# Varying a nanobody against a Rickettsia tellurite resistance-like protein

The nanobody covered a stretch of β-strands and neighbouring loops on a tellurite resistance-like protein from Rickettsia. Aromatic and aliphatic side chains lay along the strands, in the company of lysines and acidic residues. All structures and binding effects described here were computed, and none was measured.

Target sequence: MNFKELFDGVWAQATLLHVPYNETINVYKKIHAALKTEGLFYTSYKYGSDIMQVNDRDFYNMNEDTIMPYFDGLFDIIKIWTEEDSRSKVAPSKDGLWLNFIVKKK

Starting nanobody: QLQLVESGGGLVQAGGSLRLSCTASGSSNSMGWFRQGPGKEREFVALIFGPDGITYYVDSVKGRFTISRDNAKNTLYLQMNSLKSEDTAVYYCAAFQIRNGALTDHWGKGTRVTVSS

Predicted structure:
Amino acid sequence: MNFKELFDGVWAQATLLHVPYNETINVYKKIHAALKTEGLFYTSYKYGSDIMQVNDRDFYNMNEDTIMPYFDGLFDIIKIWTEEDSRSKVAPSKDGLWLNFIVKKK
Amino acid sequence: QLQLVESGGGLVQAGGSLRLSCTASGSSNSMGWFRQGPGKEREFVALIFGPDGITYYVDSVKGRFTISRDNAKNTLYLQMNSLKSEDTAVYYCAAFQIRNGALTDHWGKGTRVTVSS
């Protein structure tokens, strides 16, 4: 799990897609506690609802439905969007999609 | 590598208006303003995000501040109306480059706004 520096608690980003689903809520609680009121947080996942293994790394994919319980009570969504991975050389597919979030501390 | 230069700060009386500018050395679809008041931690002010230009403001400035951009000039603006003494701060421009699920942030050096009563 990688964190960018929390700049005075008003802006954060983290790489969470390697965090197991059962540990993810605790990570979001820690980020919430570190942010100030109205603090913003960016994160992303590969689009899906399954665990994908690439090389020796696990990716805990998310979609719009599976992510919402993690935000409930902690964050309001500012923007959620999908984006095709620019490194894909083949036609777009679900395997090449990123799910992105900007959320605000409640 | 992306460079951001703020301008337009100054001294203004309460109730007055001021427009800040931020010129970027390249394009970014996601930019914002943050500020740091005397003896305070840096706080979020306003964000314009994505190619569709969705805006968001901290509650304390809603209705008084307007964020906008001129993509032809790579310039971000903050129109500040009905200024209050608590708006006194150094205002920082930020740009956020998001690609392939990663975010790279860039920050200007800031421009000072002083609101006198």

Residues were numbered sequentially along each chain, without an antibody scheme. Each trial made one mutation in the incumbent, the best design up to that point, and was judged against it.

## Trial 1: N100G

N100G, in the nanobody's CDR3 loop, ranked far worse. The asparagine had rested against target D85, R87 and W98 and hydrogen-bonded to S86. The glycine variant could not be placed reliably, so the loss of those polar bonds was only a plausible cause. The starting design remained the incumbent.

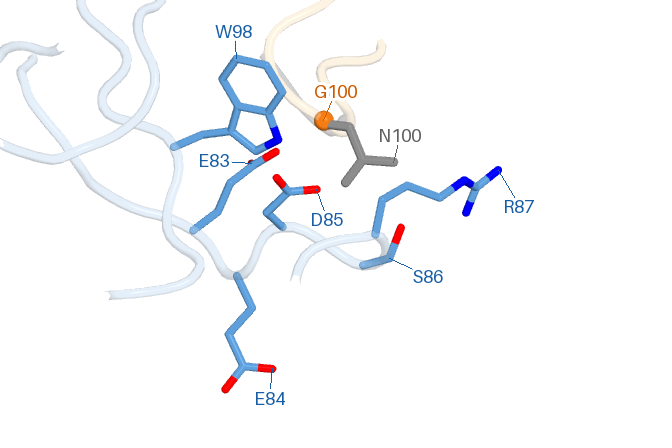
N100G, with the old side chain in gray, the new residue in orange and target residues, including D85, S86, R87 and W98, in blue. Each close-up shows one of several predicted models, with close polar atoms joined by dashes; the text goes by what most predictions agree on, which may be fewer bonds.

## Trial 2: I54L

I54L, in CDR2, left predicted binding about the same and was not kept. Isoleucine had only grazed target K79, and leucine just brushed target I78. A swap between similar side chains at the margin of the interface probably had little to alter.

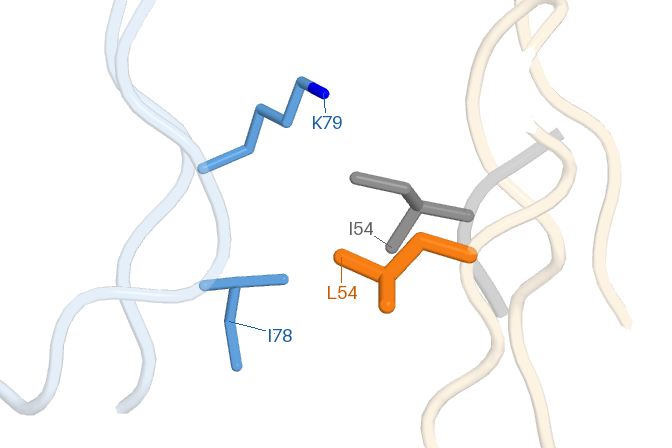
I54L beside target I78 and K79.

## Trial 3: S30F

S30F, in CDR1, was predicted to improve binding, and the variant became the incumbent. Serine had made no lasting contact, whereas phenylalanine reached target W11 and I102. Binder W107 also met target W11. The ring likely covered hydrophobic surface that a small polar side chain had left unused.

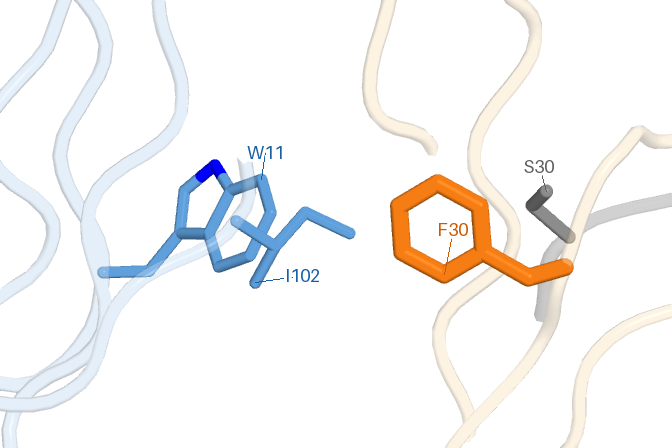
S30F with target W11 and I102.

## Trial 4: F96I

Predicted affinity fell steeply with F96I, near the start of CDR3. Phenylalanine had lain against target W11, and no dependable bound structure emerged for the variant. A shorter, branched side chain was presumably a poor substitute in that pairing of aromatic rings.

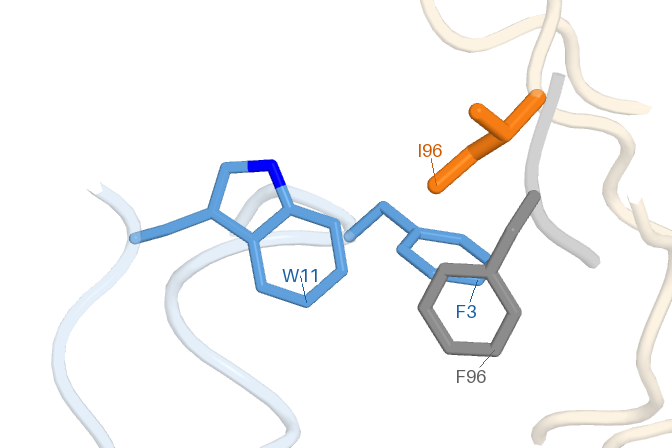
F96I near target F3 and W11.

## Trial 5: G101F

G101F, in CDR3, made a much poorer predicted binder. The glycine backbone had hydrogen-bonded to target Y42 and S44. The variant's position on the target was uncertain, but such a close backbone approach may have been hard to maintain with a side chain attached.

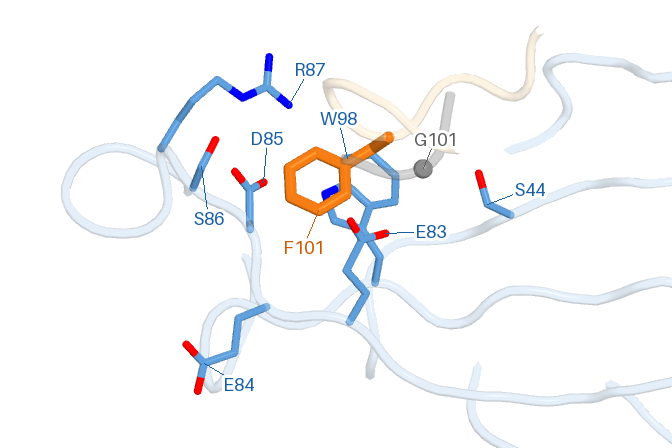
G101F laid onto the earlier design's pose, with target S44, D85, R87 and W98.

## Trial 6: P51D

With P51D, in CDR2, predicted affinity rose. Proline had lacked a stable partner, while aspartate formed a salt bridge with target K79, the lysine that binder D52 had engaged at the start. The added charge pairing apparently outweighed the departure of binder R42 and W107 from target F7. P51D joined S30F in the incumbent.

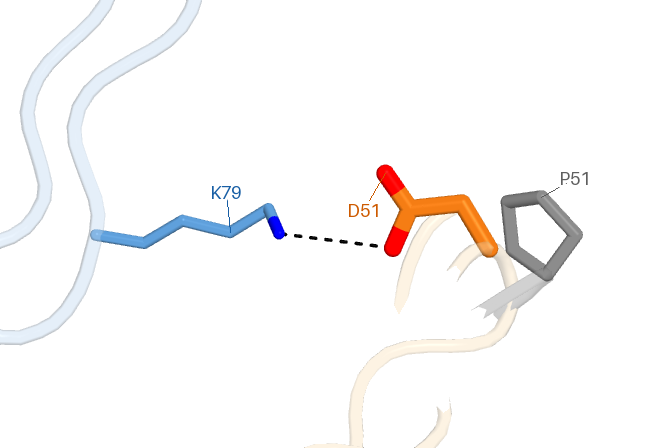
P51D and target K79.

## Trial 7: L47Y

L47Y, just before CDR2, was predicted to impair binding. Tyrosine kept leucine's contact with target L40 and added I78, and binder R42 and W107 returned to target F7. However, binder F44 left target L40, binder V58 left target E38, and R42 lost a salt bridge with target D8. The larger ring may have shifted the nanobody's seating.

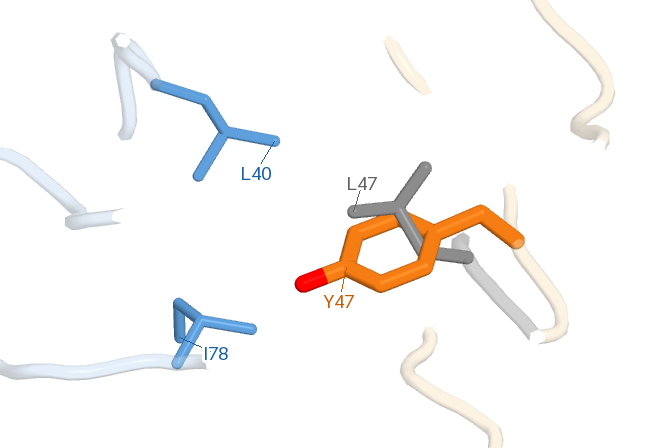
L47Y alongside target L40 and I78.

## Trial 8: N100V

The N100V variant ranked far below the incumbent. Valine touched target D85, R87 and S88 but lacked asparagine's hydrogen bonds to S86 and its contact with W98. Binder L103 also lost a backbone hydrogen bond to target Q13. Nonpolar contact seemed unable to replace polar bonding at this target loop.

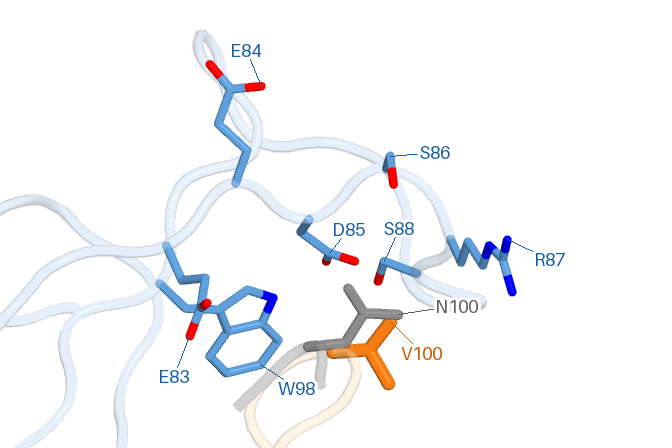
N100V among target D85, S86, R87, S88 and W98.

## Trial 9: G101R

G101R sharply lowered predicted affinity. Arginine formed a salt bridge with target D85 and leaned on W98, but the backbone bonds to target Y42 and S44 disappeared. Next door, binder N100 lost its hold on target D85 and S86. The new charge pair probably came at the expense of the loop's fit.

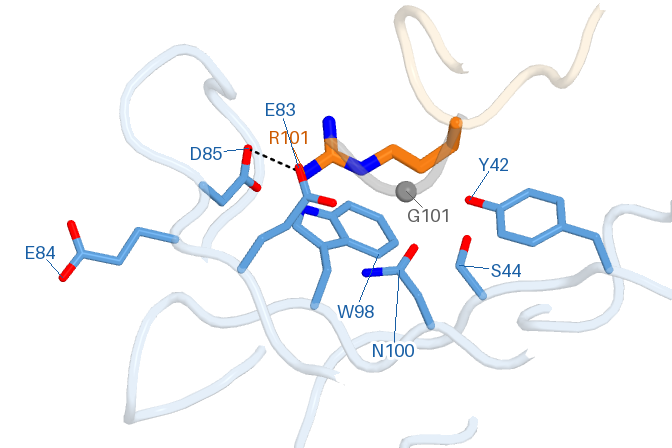
G101R with target Y42, S44, D85 and W98.

## Trial 10: N100A

N100A gave a poorer predicted binder. Alanine stayed against target W98 and formed a backbone hydrogen bond with it, yet gave up target D85 and S86. The bond from binder L103 to target Q13 went too. The W98 interactions may explain why alanine cost less than glycine or valine.

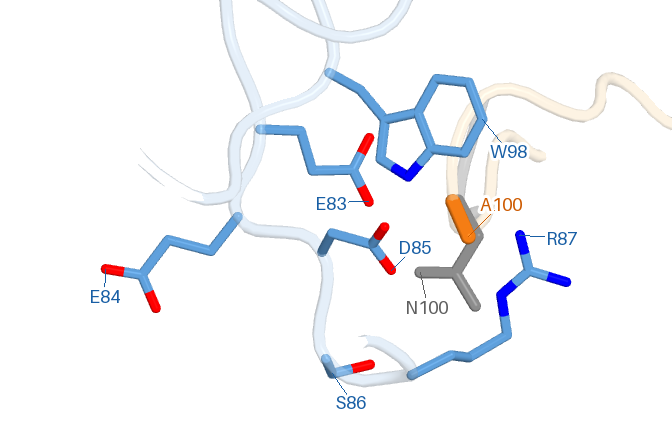
N100A near target D85, S86 and W98.

## Trial 11: F96L

F96L was predicted to impair binding severely. Leucine still touched target W11 and, along with binder F34 and W107, gained target F7. Meanwhile binder R42 lost its salt bridge to target D8, and binder F49 parted from target I102. Taken with F96I, this suggested that the position needed a flat ring as well as hydrophobicity.

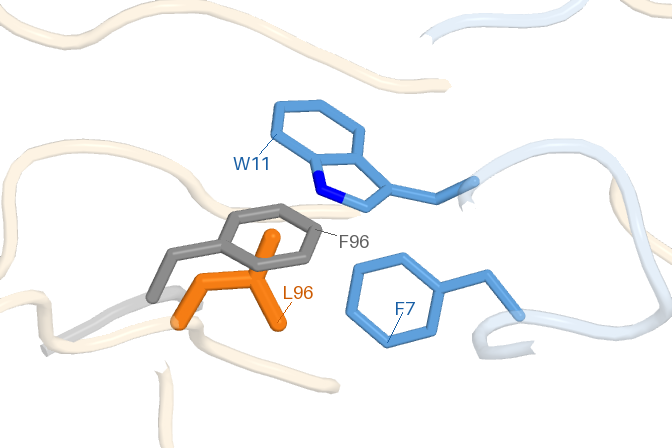
F96L beside target F7 and W11.

## Trial 12: F96W

F96W ranked worse. Tryptophan preserved the contact with target W11, but binder R42 lost its salt bridge to target D8 and, with binder W107, settled on target F7. The penalty was milder than for the aliphatic replacements, consistent with a preference for an aromatic ring of phenylalanine's size.

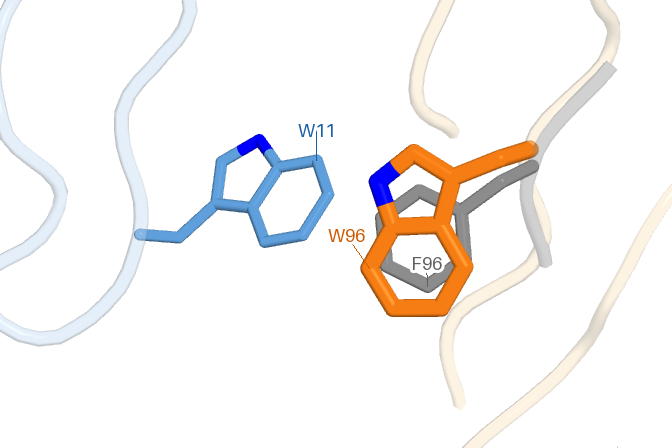
F96W and target W11.

## Trial 13: F49L

Predicted affinity fell with F49L, in CDR2. Phenylalanine had spanned target I78, K79 and I102, of which leucine retained only K79. The salt bridge between binder R42 and target D8 also vanished. The smaller side chain seemingly could not cover this hydrophobic patch.

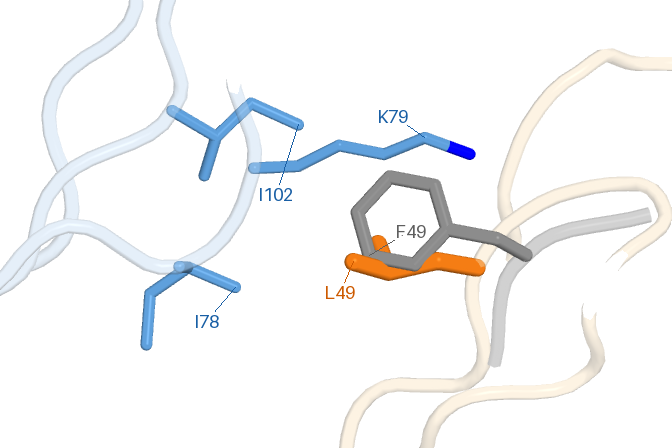
F49L with target I78, K79 and I102.

## Trial 14: N100I

N100I produced a far poorer predicted binder. Isoleucine touched only target R87, abandoning D85, S86 and W98. Binder G101 lost its bond to target Y42, although binder N29 gained one to target E83. Like the earlier replacements here, isoleucine had no side-chain amide to offer S86, a likely shared handicap.

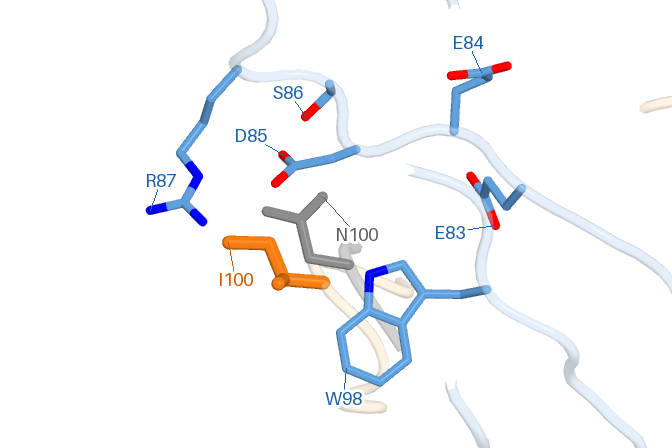
N100I among target D85, S86, R87 and W98.

## Trial 15: L103H

L103H, in CDR3, ranked much worse. Like leucine, histidine lay against target W11, Q13 and Y42, and it hydrogen-bonded to W11 and Q13, but the backbone bond to Q13 was lost. That loss, or the cost of burying a polar ring, may have outweighed the new bonds.

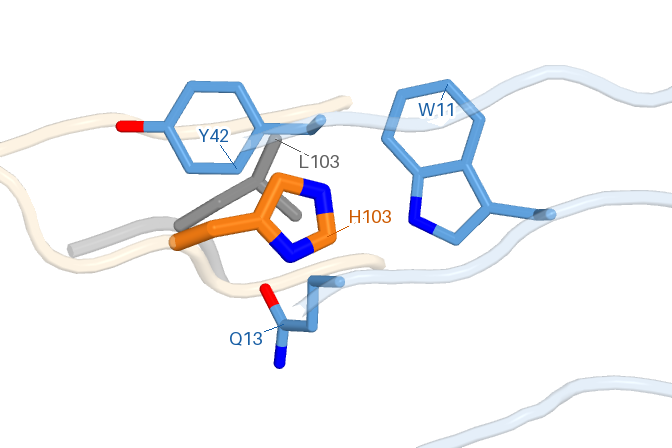
L103H beside target W11, Q13 and Y42.

## Trial 16: G101V

G101V caused a large drop in predicted affinity. Glycine had bonded through its backbone to target Y42 and S44, while the variant yielded no trustworthy complex to inspect. Valine branches right beside the backbone and might have obstructed that approach.

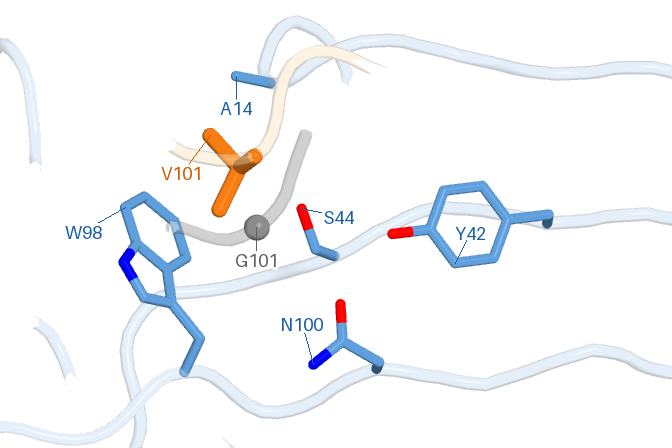
G101V near target A14, Y42, S44 and W98.

## Trial 17: G101Y

G101Y was predicted to impair binding. Tyrosine reached target L17, R87 and W98 and kept the backbone bond to S44, though not to Y42. Binder F49, I98 and N100 lost target I78, W81 and D85, respectively. A new hydrogen bond to target R87 perhaps softened the penalty relative to phenylalanine, which has no hydroxyl.

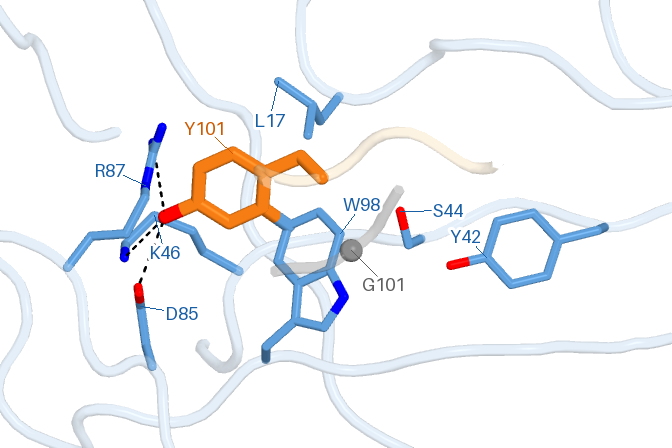
G101Y with target L17, Y42, S44, R87 and W98.

## Trial 18: Y56N

Y56N, at the end of CDR2, ranked better. Asparagine stayed against target I78 and exchanged tyrosine's hydrogen bond to the I78 backbone for one to target K104. Binder Y57 and D59 gained backbone bonds to target K104 and E38, respectively, and binder F49 met target W81. The shorter side chain may have let this stretch settle closer. Y56N was carried forward with S30F and P51D.

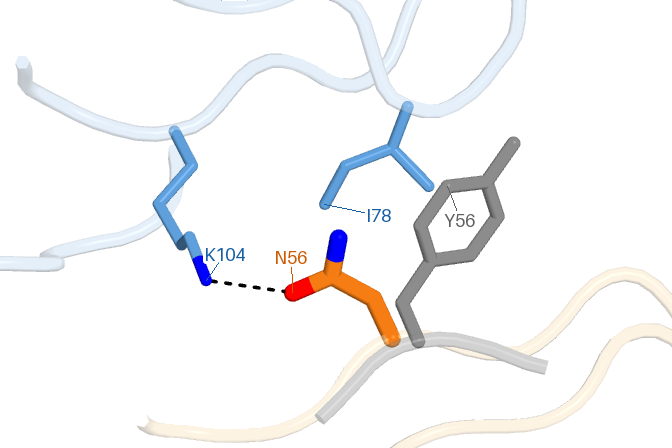
Y56N alongside target I78 and K104.

## Trial 19: L103F

With L103F, the nanobody was a poorer predicted binder. Phenylalanine kept leucine's neighbours, target W11, Q13 and Y42, but lost the backbone bond to Q13, and binder G101 lost its bond to Y42. As with histidine, a ring appeared to disturb the backbone's placement.

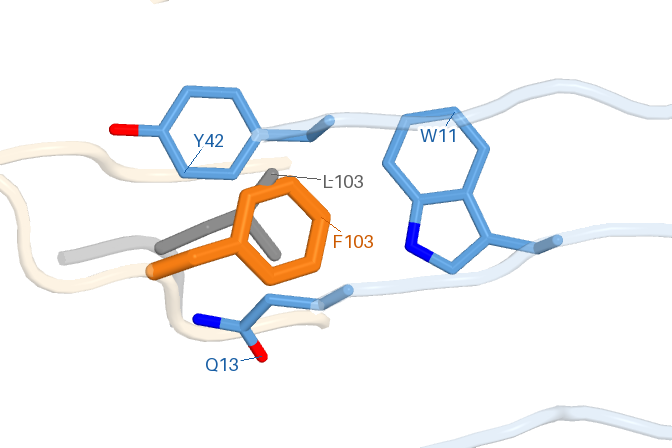
L103F with target W11, Q13 and Y42.

## The resulting design: S30F+P51D+Y56N

The best design overall carried S30F+P51D+Y56N. It ranked far better than the start, and its interface was predicted with confidence.

Final nanobody: QLQLVESGGGLVQAGGSLRLSCTASGSSNFMGWFRQGPGKEREFVALIFGDDGITNYVDSVKGRFTISRDNAKNTLYLQMNSLKSEDTAVYYCAAFQIRNGALTDHWGKGTRVTVSS

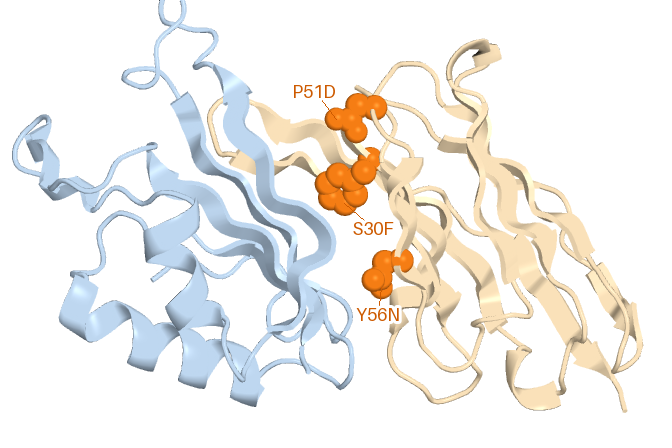
The whole final complex, with the target in pale blue, the binder in pale orange and the side chains of S30F+P51D+Y56N as orange spheres.

## What this target wanted from a binder

The predictions favored a closely fitted CDR3. Binder F96 supplied an aromatic ring for target W11, and binder N100 a small amide for target S86. Binder G101, with no side chain, brought its backbone to target Y42 and S44. Binder L103 offered an aliphatic side chain to target W11 and Y42 while its backbone bonded to Q13. Every replacement tried at these four positions ranked worse.

Outside that loop, the predictions favored phenylalanines at binder positions 30 and 49 over the hydrophobic surface around target I102. They also favored partners for the target's lysines: an acidic side chain at binder position 51 for K79, and a short polar one at 56 for K104.

The changes to avoid were aliphatic replacements for binder F49 or F96, added bulk at 47, 96 or 101, rings at 103, and loss of the amide at 100. Several such variants made new contacts and still lowered predicted affinity, so a gain at the mutated residue had to be weighed against what the rest of the interface gave up.